Client: The target is the transcriptional antiterminator Rof from Gammaproteobacteria incertae sedis, with this sequence: MSDDYTPIDCGLYSRFEVAIMHRCRLRLSWSDVTGTAHIDTVMPLDLETREGSEYLIAESSLGDAIRLRLDLITSFDPVDECIE

The starting minibinder is: QRLSKKTAERLLKVIEKYINEFEPAEHELYNIKYRVALEVRDKETGEKYYIFIRMEIDPNNRLRIRIVINGQNYLPSEEAAKEFREIIEEFLQ

Backbone model:
Amino acid sequence: MSDDYTPIDCGLYSRFEVAIMHRCRLRLSWSDVTGTAHIDTVMPLDLETREGSEYLIAESSLGDAIRLRLDLITSFDPVDECIE
Amino acid sequence: QRLSKKTAERLLKVIEKYINEFEPAEHELYNIKYRVALEVRDKETGEKYYIFIRMEIDPNNRLRIRIVINGQNYLPSEEAAKEFREIIEEFLQ
Repeated sequence: MSDDYTPIDCGLYSRFEVAIMHRCRLRLSWSDVTGTAHIDTVMPLDLETREGSEYLIAESSLGDAIRLRLDLITSFDPVDECIE
Repeated sequence: QRLSKKTAERLLKVIEKYINEFEPAEHELYNIKYRVALEVRDKETGEKYYIFIRMEIDPNNRLRIRIVINGQNYLPSEEAAKEFREIIEEFLQ
């Protein structure tokens, strides 16, 4: 599998921006760089673009800081009323 | 990341002043130095929408301003970019 970053859709990127602005928790599924699948409800905090890749900065349900490459996120559902 | 009400109002005035000169652009993968979020209401319709102002570092290590309105990217003129930068840098001081 390639480790190269593939930019996500601009509309999807903007949904993350809005969720951060509203402090809207997200139920995410993602694959880490080793290929292991994860699911968690996270608090999105920021979006970072660094060295040609884009990352979601979030707090896990256990309170840990996590940094997720956007193209490895496989599903995204807001869980708070901020978007309903 | 929290803006004062005064700074937000100043940024919105710059947007209103220059919006007809903004040029559509594609999303870039430049490093983001700073991001500003504005929640805006259309006075005629009451609809809420979001504007993001990104301060980016391009491949030539130059500061760029990018405006995002409802997910659509725009580049401001050099004059508008200067005003955005001055307001944001003043706030960050």

Consultant: All structures and binding effects here come from computation, not measurement.

Client: What happens with phenylalanine in place of Tyr50 and isoleucine in place of Phe52, on the binder's second strand?

Consultant: The pair is predicted to be harmless, with no real gain, so the starting sequence remains the working design. Tyr50 packs against the target's Val18, Met21 and His22 and hydrogen-bonds to His22. Phe50 loses that bond and trades Met21 for Ile83. Ile52 only grazes the target's Glu17 and Val18, where Phe52 rests snugly. Both replacements stay hydrophobic, which may explain the tolerance.

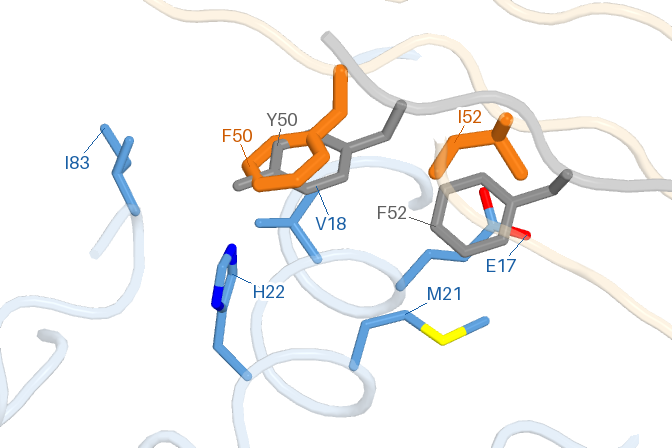
Phe50 and Ile52 near the target's Val18, Met21 and His22, with old side chains gray, new ones orange and target residues blue. The close-ups each come from a single predicted structure, whose polar contacts are dashed; the discussion ignores those that don't recur across predictions.

Client: What about threonine in place of loop residue His27, with asparagine, phenylalanine and serine in place of first-strand Arg35, Ala37 and Glu39?

Consultant: This is expected to be a much weaker binder. No reliable complex emerges, so only the original contacts can guide us. His27 packs against the target's Cys10 and Tyr13 and hydrogen-bonds to Glu54. Arg35 forms a salt bridge with the target's Glu17 and hydrogen-bonds to Tyr13 and the Leu47 backbone. Shorter replacements may fall short of these partners, while Phe37 could crowd the target's Met21, which Ala37 and Glu39 touch.

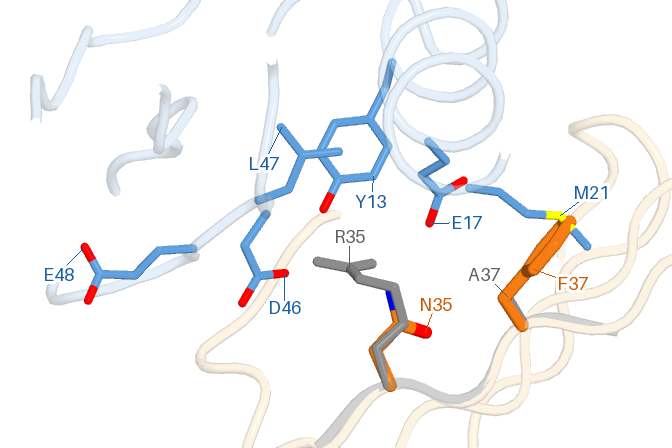
Asn35 and Phe37 overlaid on the earlier pose, near the target's Tyr13, Glu17 and Met21.

Client: And phenylalanine in place of Ala37, tyrosine in place of Phe52, alanine in place of Gly71 and tyrosine in place of Asn73?

Consultant: Together they are predicted to be very harmful, leaving the binding arrangement uncertain. Loop residue Gly71 and fourth-strand Asn73 originally brush the target's Cys10. Every substitution adds bulk, so crowding is plausible, though none can be singled out.

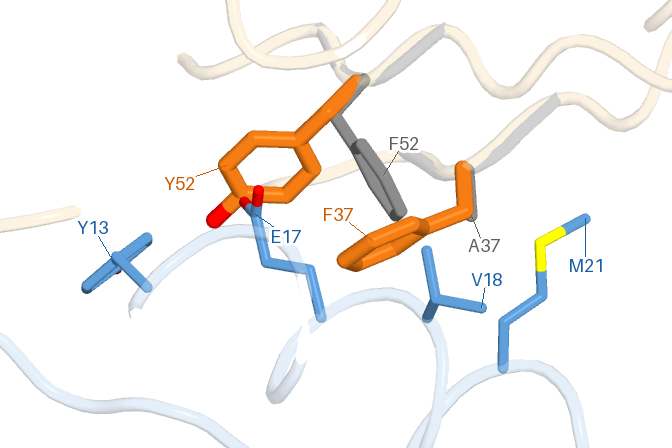
Tyr52 and Phe37 overlaid on the earlier pose, near the target's Glu17, Val18 and Met21.

Client: How does leucine in place of Phe52 fare, with glycine in place of Asn73?

Consultant: A much weaker binder is expected, with no dependable placement. Leucine lacks the flat ring that lies against the target's Glu17 and Val18, and glycine may loosen the fourth strand.

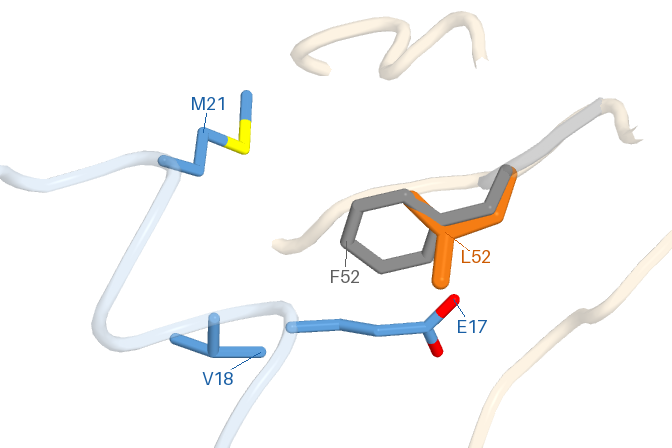
Leu52 overlaid on the earlier pose, near the target's Glu17, Val18 and Met21.

Client: Suppose we have lysine in place of Leu29 and alanine in place of Tyr50?

Consultant: That is predicted to be very harmful, and the complex is poorly defined. In the binder's loop, Leu29 nestles against the target's Tyr5, Pro7, Gly52 and Glu54. Lysine would bring charge to this partly nonpolar patch, while alanine removes the ring covering the target's Val18 and His22.

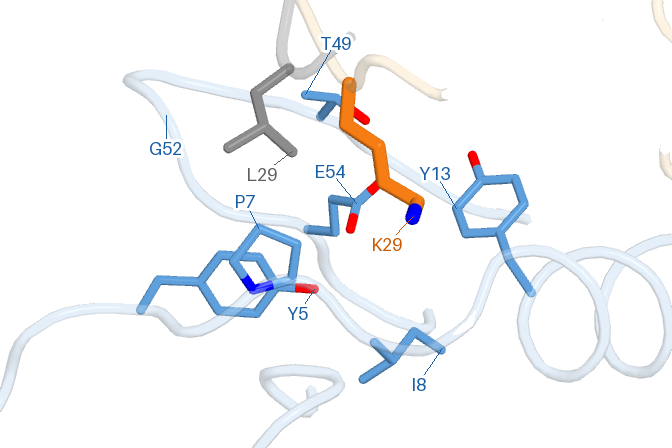
Lys29 overlaid on the earlier pose, near the target's Tyr5, Pro7, Gly52 and Glu54.

Client: What about serine in place of loop residue Asn31, with leucine in place of Phe52?

Consultant: Expect a weaker binder, again without a trustworthy pose. Serine may miss Asn31's hydrogen bond to the target's Glu51 backbone. Leu52 recurs and is a suspect, but neither trial isolates it.

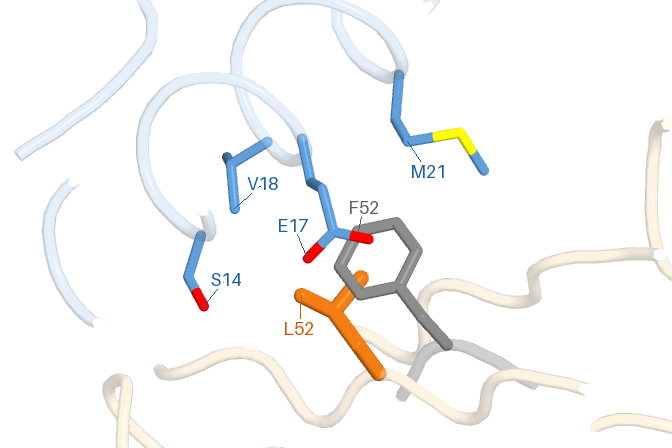
Leu52 near the target's Ser14, Glu17, Val18 and Met21.

Client: What if aspartates are in place of His27 and Asn31, and lysines in place of Arg35 and Glu39?

Consultant: The predicted effect is very harmful, with no settled interface. Asp27 could repel the target's Glu54. Lys35 keeps the positive charge but lacks arginine's forked tip, which can hydrogen-bond in several directions.

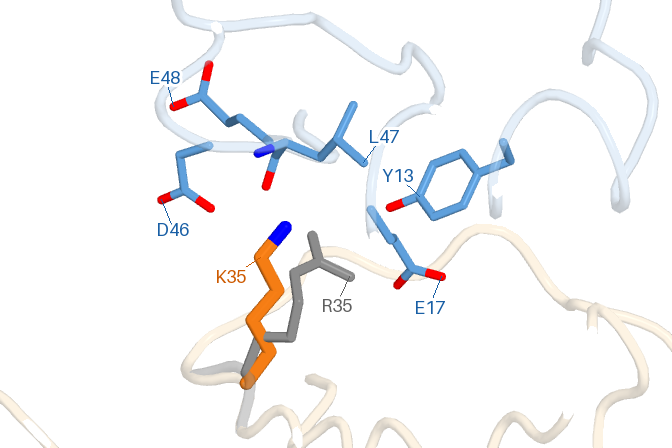
Lys35 overlaid on the earlier pose, near the target's Tyr13, Glu17 and Leu47.

Client: And glycine in place of Asn31, tyrosine in place of Arg35, arginine in place of Tyr50 and lysine in place of Arg54?

Consultant: This variant is expected to be a weaker binder, and its position on the target is unclear. Second-strand Arg54 packs against the target's Tyr13 and, like Arg35, pairs with Glu17. Replacing both arginines may disrupt that network, though Tyr50's ring is also gone.

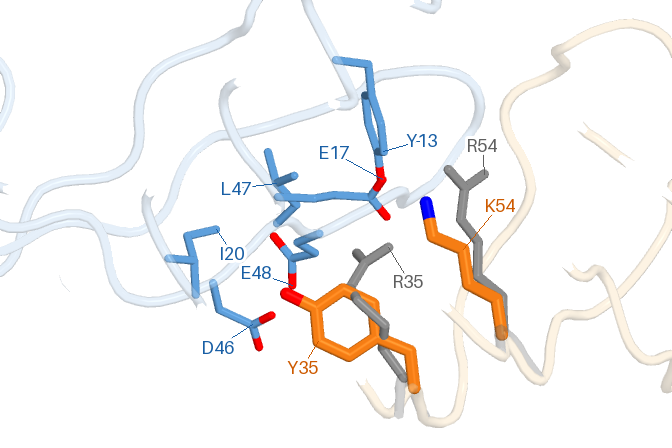
Tyr35 and Lys54 overlaid on the earlier pose, near the target's Tyr13 and Glu17.

Client: What does arginine in place of Phe52 do alone?

Consultant: It is predicted to be very harmful, giving no credible complex. Although the target's Glu17 offers an opposite charge, this spot seems to need nonpolar packing against Val18 and the stem of Glu17.

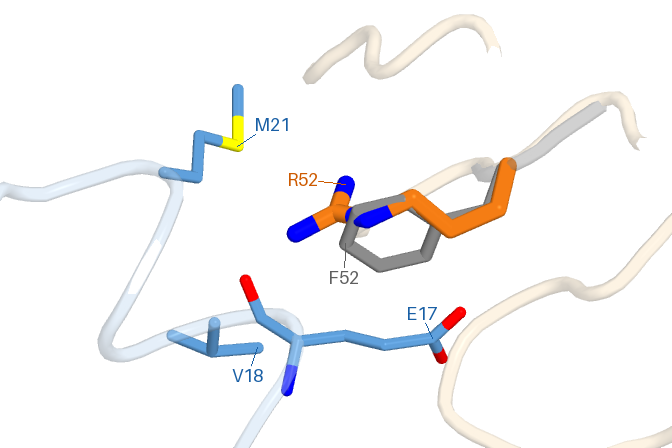
Arg52 overlaid on the earlier pose, near the target's Glu17, Val18 and Met21.

Client: And proline in place of Asn31?

Consultant: That is expected to be a stronger binder, and it becomes the working design. The contacts do not explain why: the bond to the target's Glu51 disappears, and Pro31 only skims the target's Thr49, against which the binder's Ile32 stops packing. Proline may stiffen the loop in a useful shape.

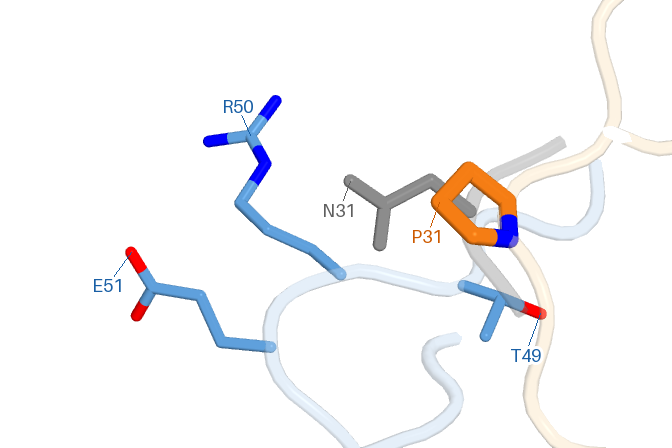
Pro31 near the target's Thr49, Arg50 and Glu51.

Client: What about proline in place of Leu29, leucine in place of Tyr30, lysine in place of Pro59 and arginine in place of Glu86?

Consultant: The set is predicted to be helpful, and all of it enters the working design. Pro29 keeps packing against the target's Pro7, Gly52 and Glu54, though not Tyr5. Leu30's backbone hydrogen-bonds to the target's Thr49, which Tyr30 merely brushed, while the binder's Arg35 loses its bond to Leu47. Binder positions 59, in a loop, and 86, in the second helix, make no lasting contact. A better-seated loop is plausible, but the credit cannot be divided.

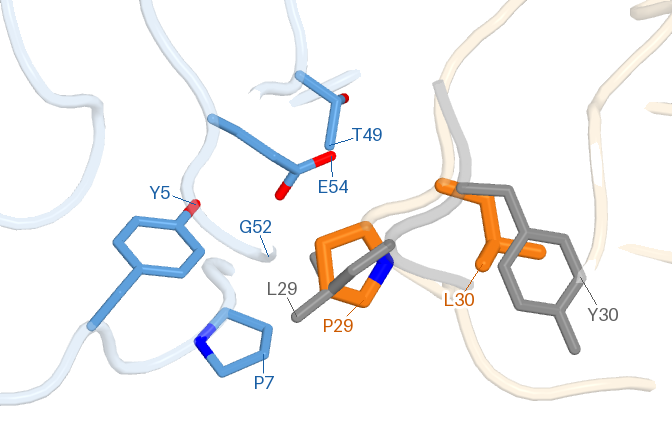
Pro29 and Leu30 near the target's Pro7, Thr49, Gly52 and Glu54.

Client: How about lysine in place of Phe52?

Consultant: A much weaker binder is expected, with no convincing pose. As with arginine, a flexible charged chain seems a poor substitute for the ring against the target's Val18.

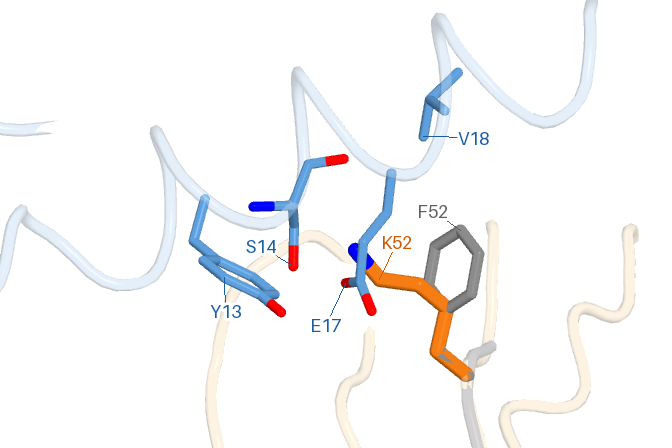
Lys52 overlaid on the earlier pose, near the target's Glu17 and Val18.

Client: And aspartate in place of Pro29, phenylalanine in place of Leu30, lysine in place of Arg35 and glycine in place of Val68?

Consultant: These are predicted to be very harmful, and the interface is unresolved. Asp29 would put negative charge beside the target's Glu54, and Lys35 may not preserve arginine's hold on Tyr13 and Glu17. Glycine could also destabilize the third strand, where Val68 lightly touches the target's Ser14.

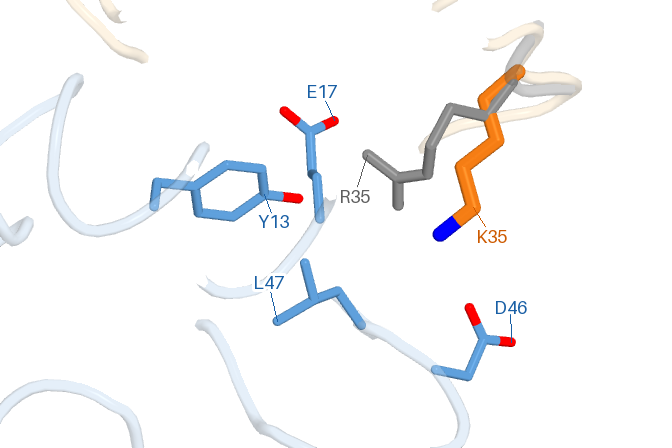
Lys35 overlaid on the earlier pose, near the target's Tyr13 and Glu17.

Client: What of proline in place of Glu28, valine in place of Leu30, isoleucine in place of Arg54 and aspartate in place of Gly71?

Consultant: The result is expected to be a much weaker binder, lacking a clear pose. Isoleucine cannot form Arg54's salt bridge with the target's Glu17. Asp71 may crowd the target's Cys10, Gly11 and Ser14, and the other substitutions could distort the loop beside the target's Thr49 and Glu54.

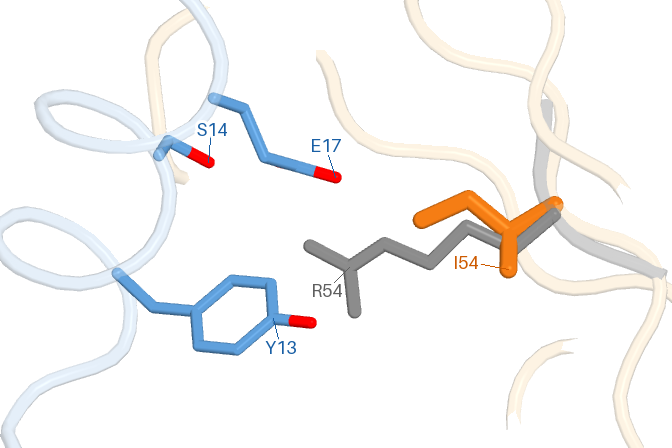
Ile54 overlaid on the earlier pose, near the target's Tyr13, Ser14 and Glu17.

Client: Suppose valine is in place of Leu12 and alanine in place of Val68?

Consultant: This pair is predicted to be helpful and joins the working design. The contacts give no clear reason: position 12, in the binder's first helix, has no persistent contact, and Ala68 grazes the target's Ser14 as valine does.

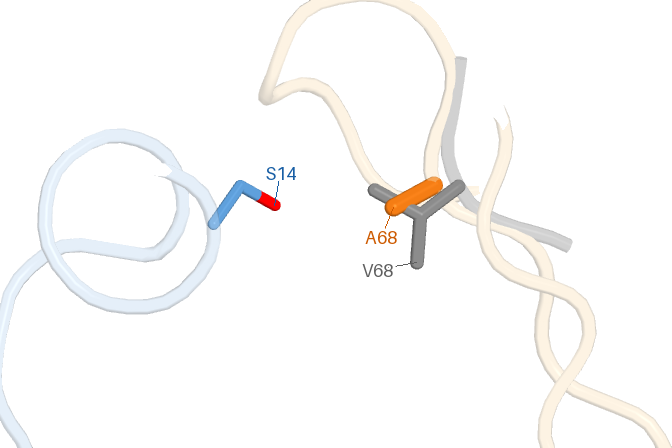
Ala68 beside the target's Ser14.

Client: And serine in place of Asp42, alanine in place of Glu56, aspartate in place of Asn73 and glutamine in place of Arg85?

Consultant: That is expected to be a stronger binder, and it becomes the working design. Asp73 packs against the target's Cys10, which asparagine only brushes. The others, on the first two strands and second helix, have no steady contact before or after. They lower the binder's negative charge in places, but no single substitution can take the credit.

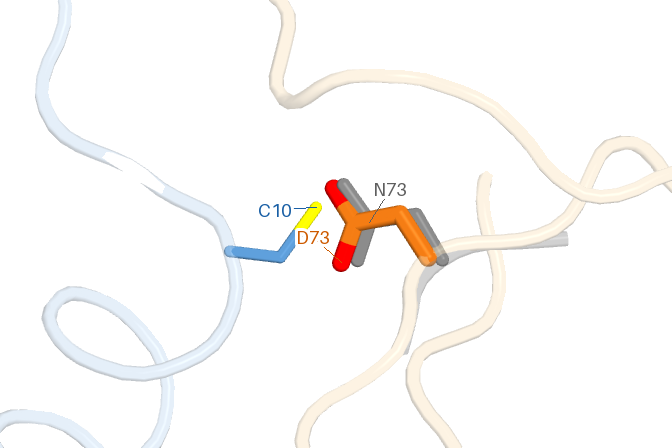
Asp73 beside the target's Cys10.

Client: Which design is best overall?

Consultant: That last one, expected to be a much stronger binder than the start, with a confidently modelled interface: QRLSKKTAERLVKVIEKYINEFEPAEHEPLPIKYRVALEVRSKETGEKYYIFIRMAIDKNNRLRIRIAINGQDYLPSEEAAKEFQRIIEEFLQ

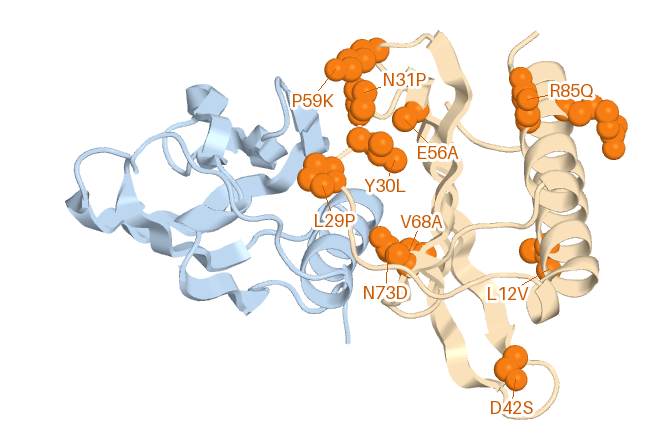
The final complex, with the target pale blue, the binder pale orange and side chains that differ from the start as orange spheres.

Client: What does this target want from a binder?

Consultant: The predictions favor keeping Arg35 and Arg54 against the target's Tyr13 and Glu17, and His27 against its Cys10, Tyr13 and Glu54. Along the target's Val18, Met21 and His22, they favor an aromatic ring at binder position 50, nonpolar Phe52 and small Ala37, though isoleucine at 52 is tolerated alongside Phe50.

They also favor a proline-rich binder loop, with Pro29 against the target's Pro7, Leu30's backbone bonded to Thr49, and Pro31 following. Near the target's Cys10, the best design has Asp73, along with Gly71, whose backbone hydrogen-bonds to the backbone of the target's Gly11.

The clearest thing to avoid is positive charge at binder position 52. Charge at 29, added bulk at 37 or 71, and replacing either arginine also look unfavorable, although those substitutions appear only in combinations.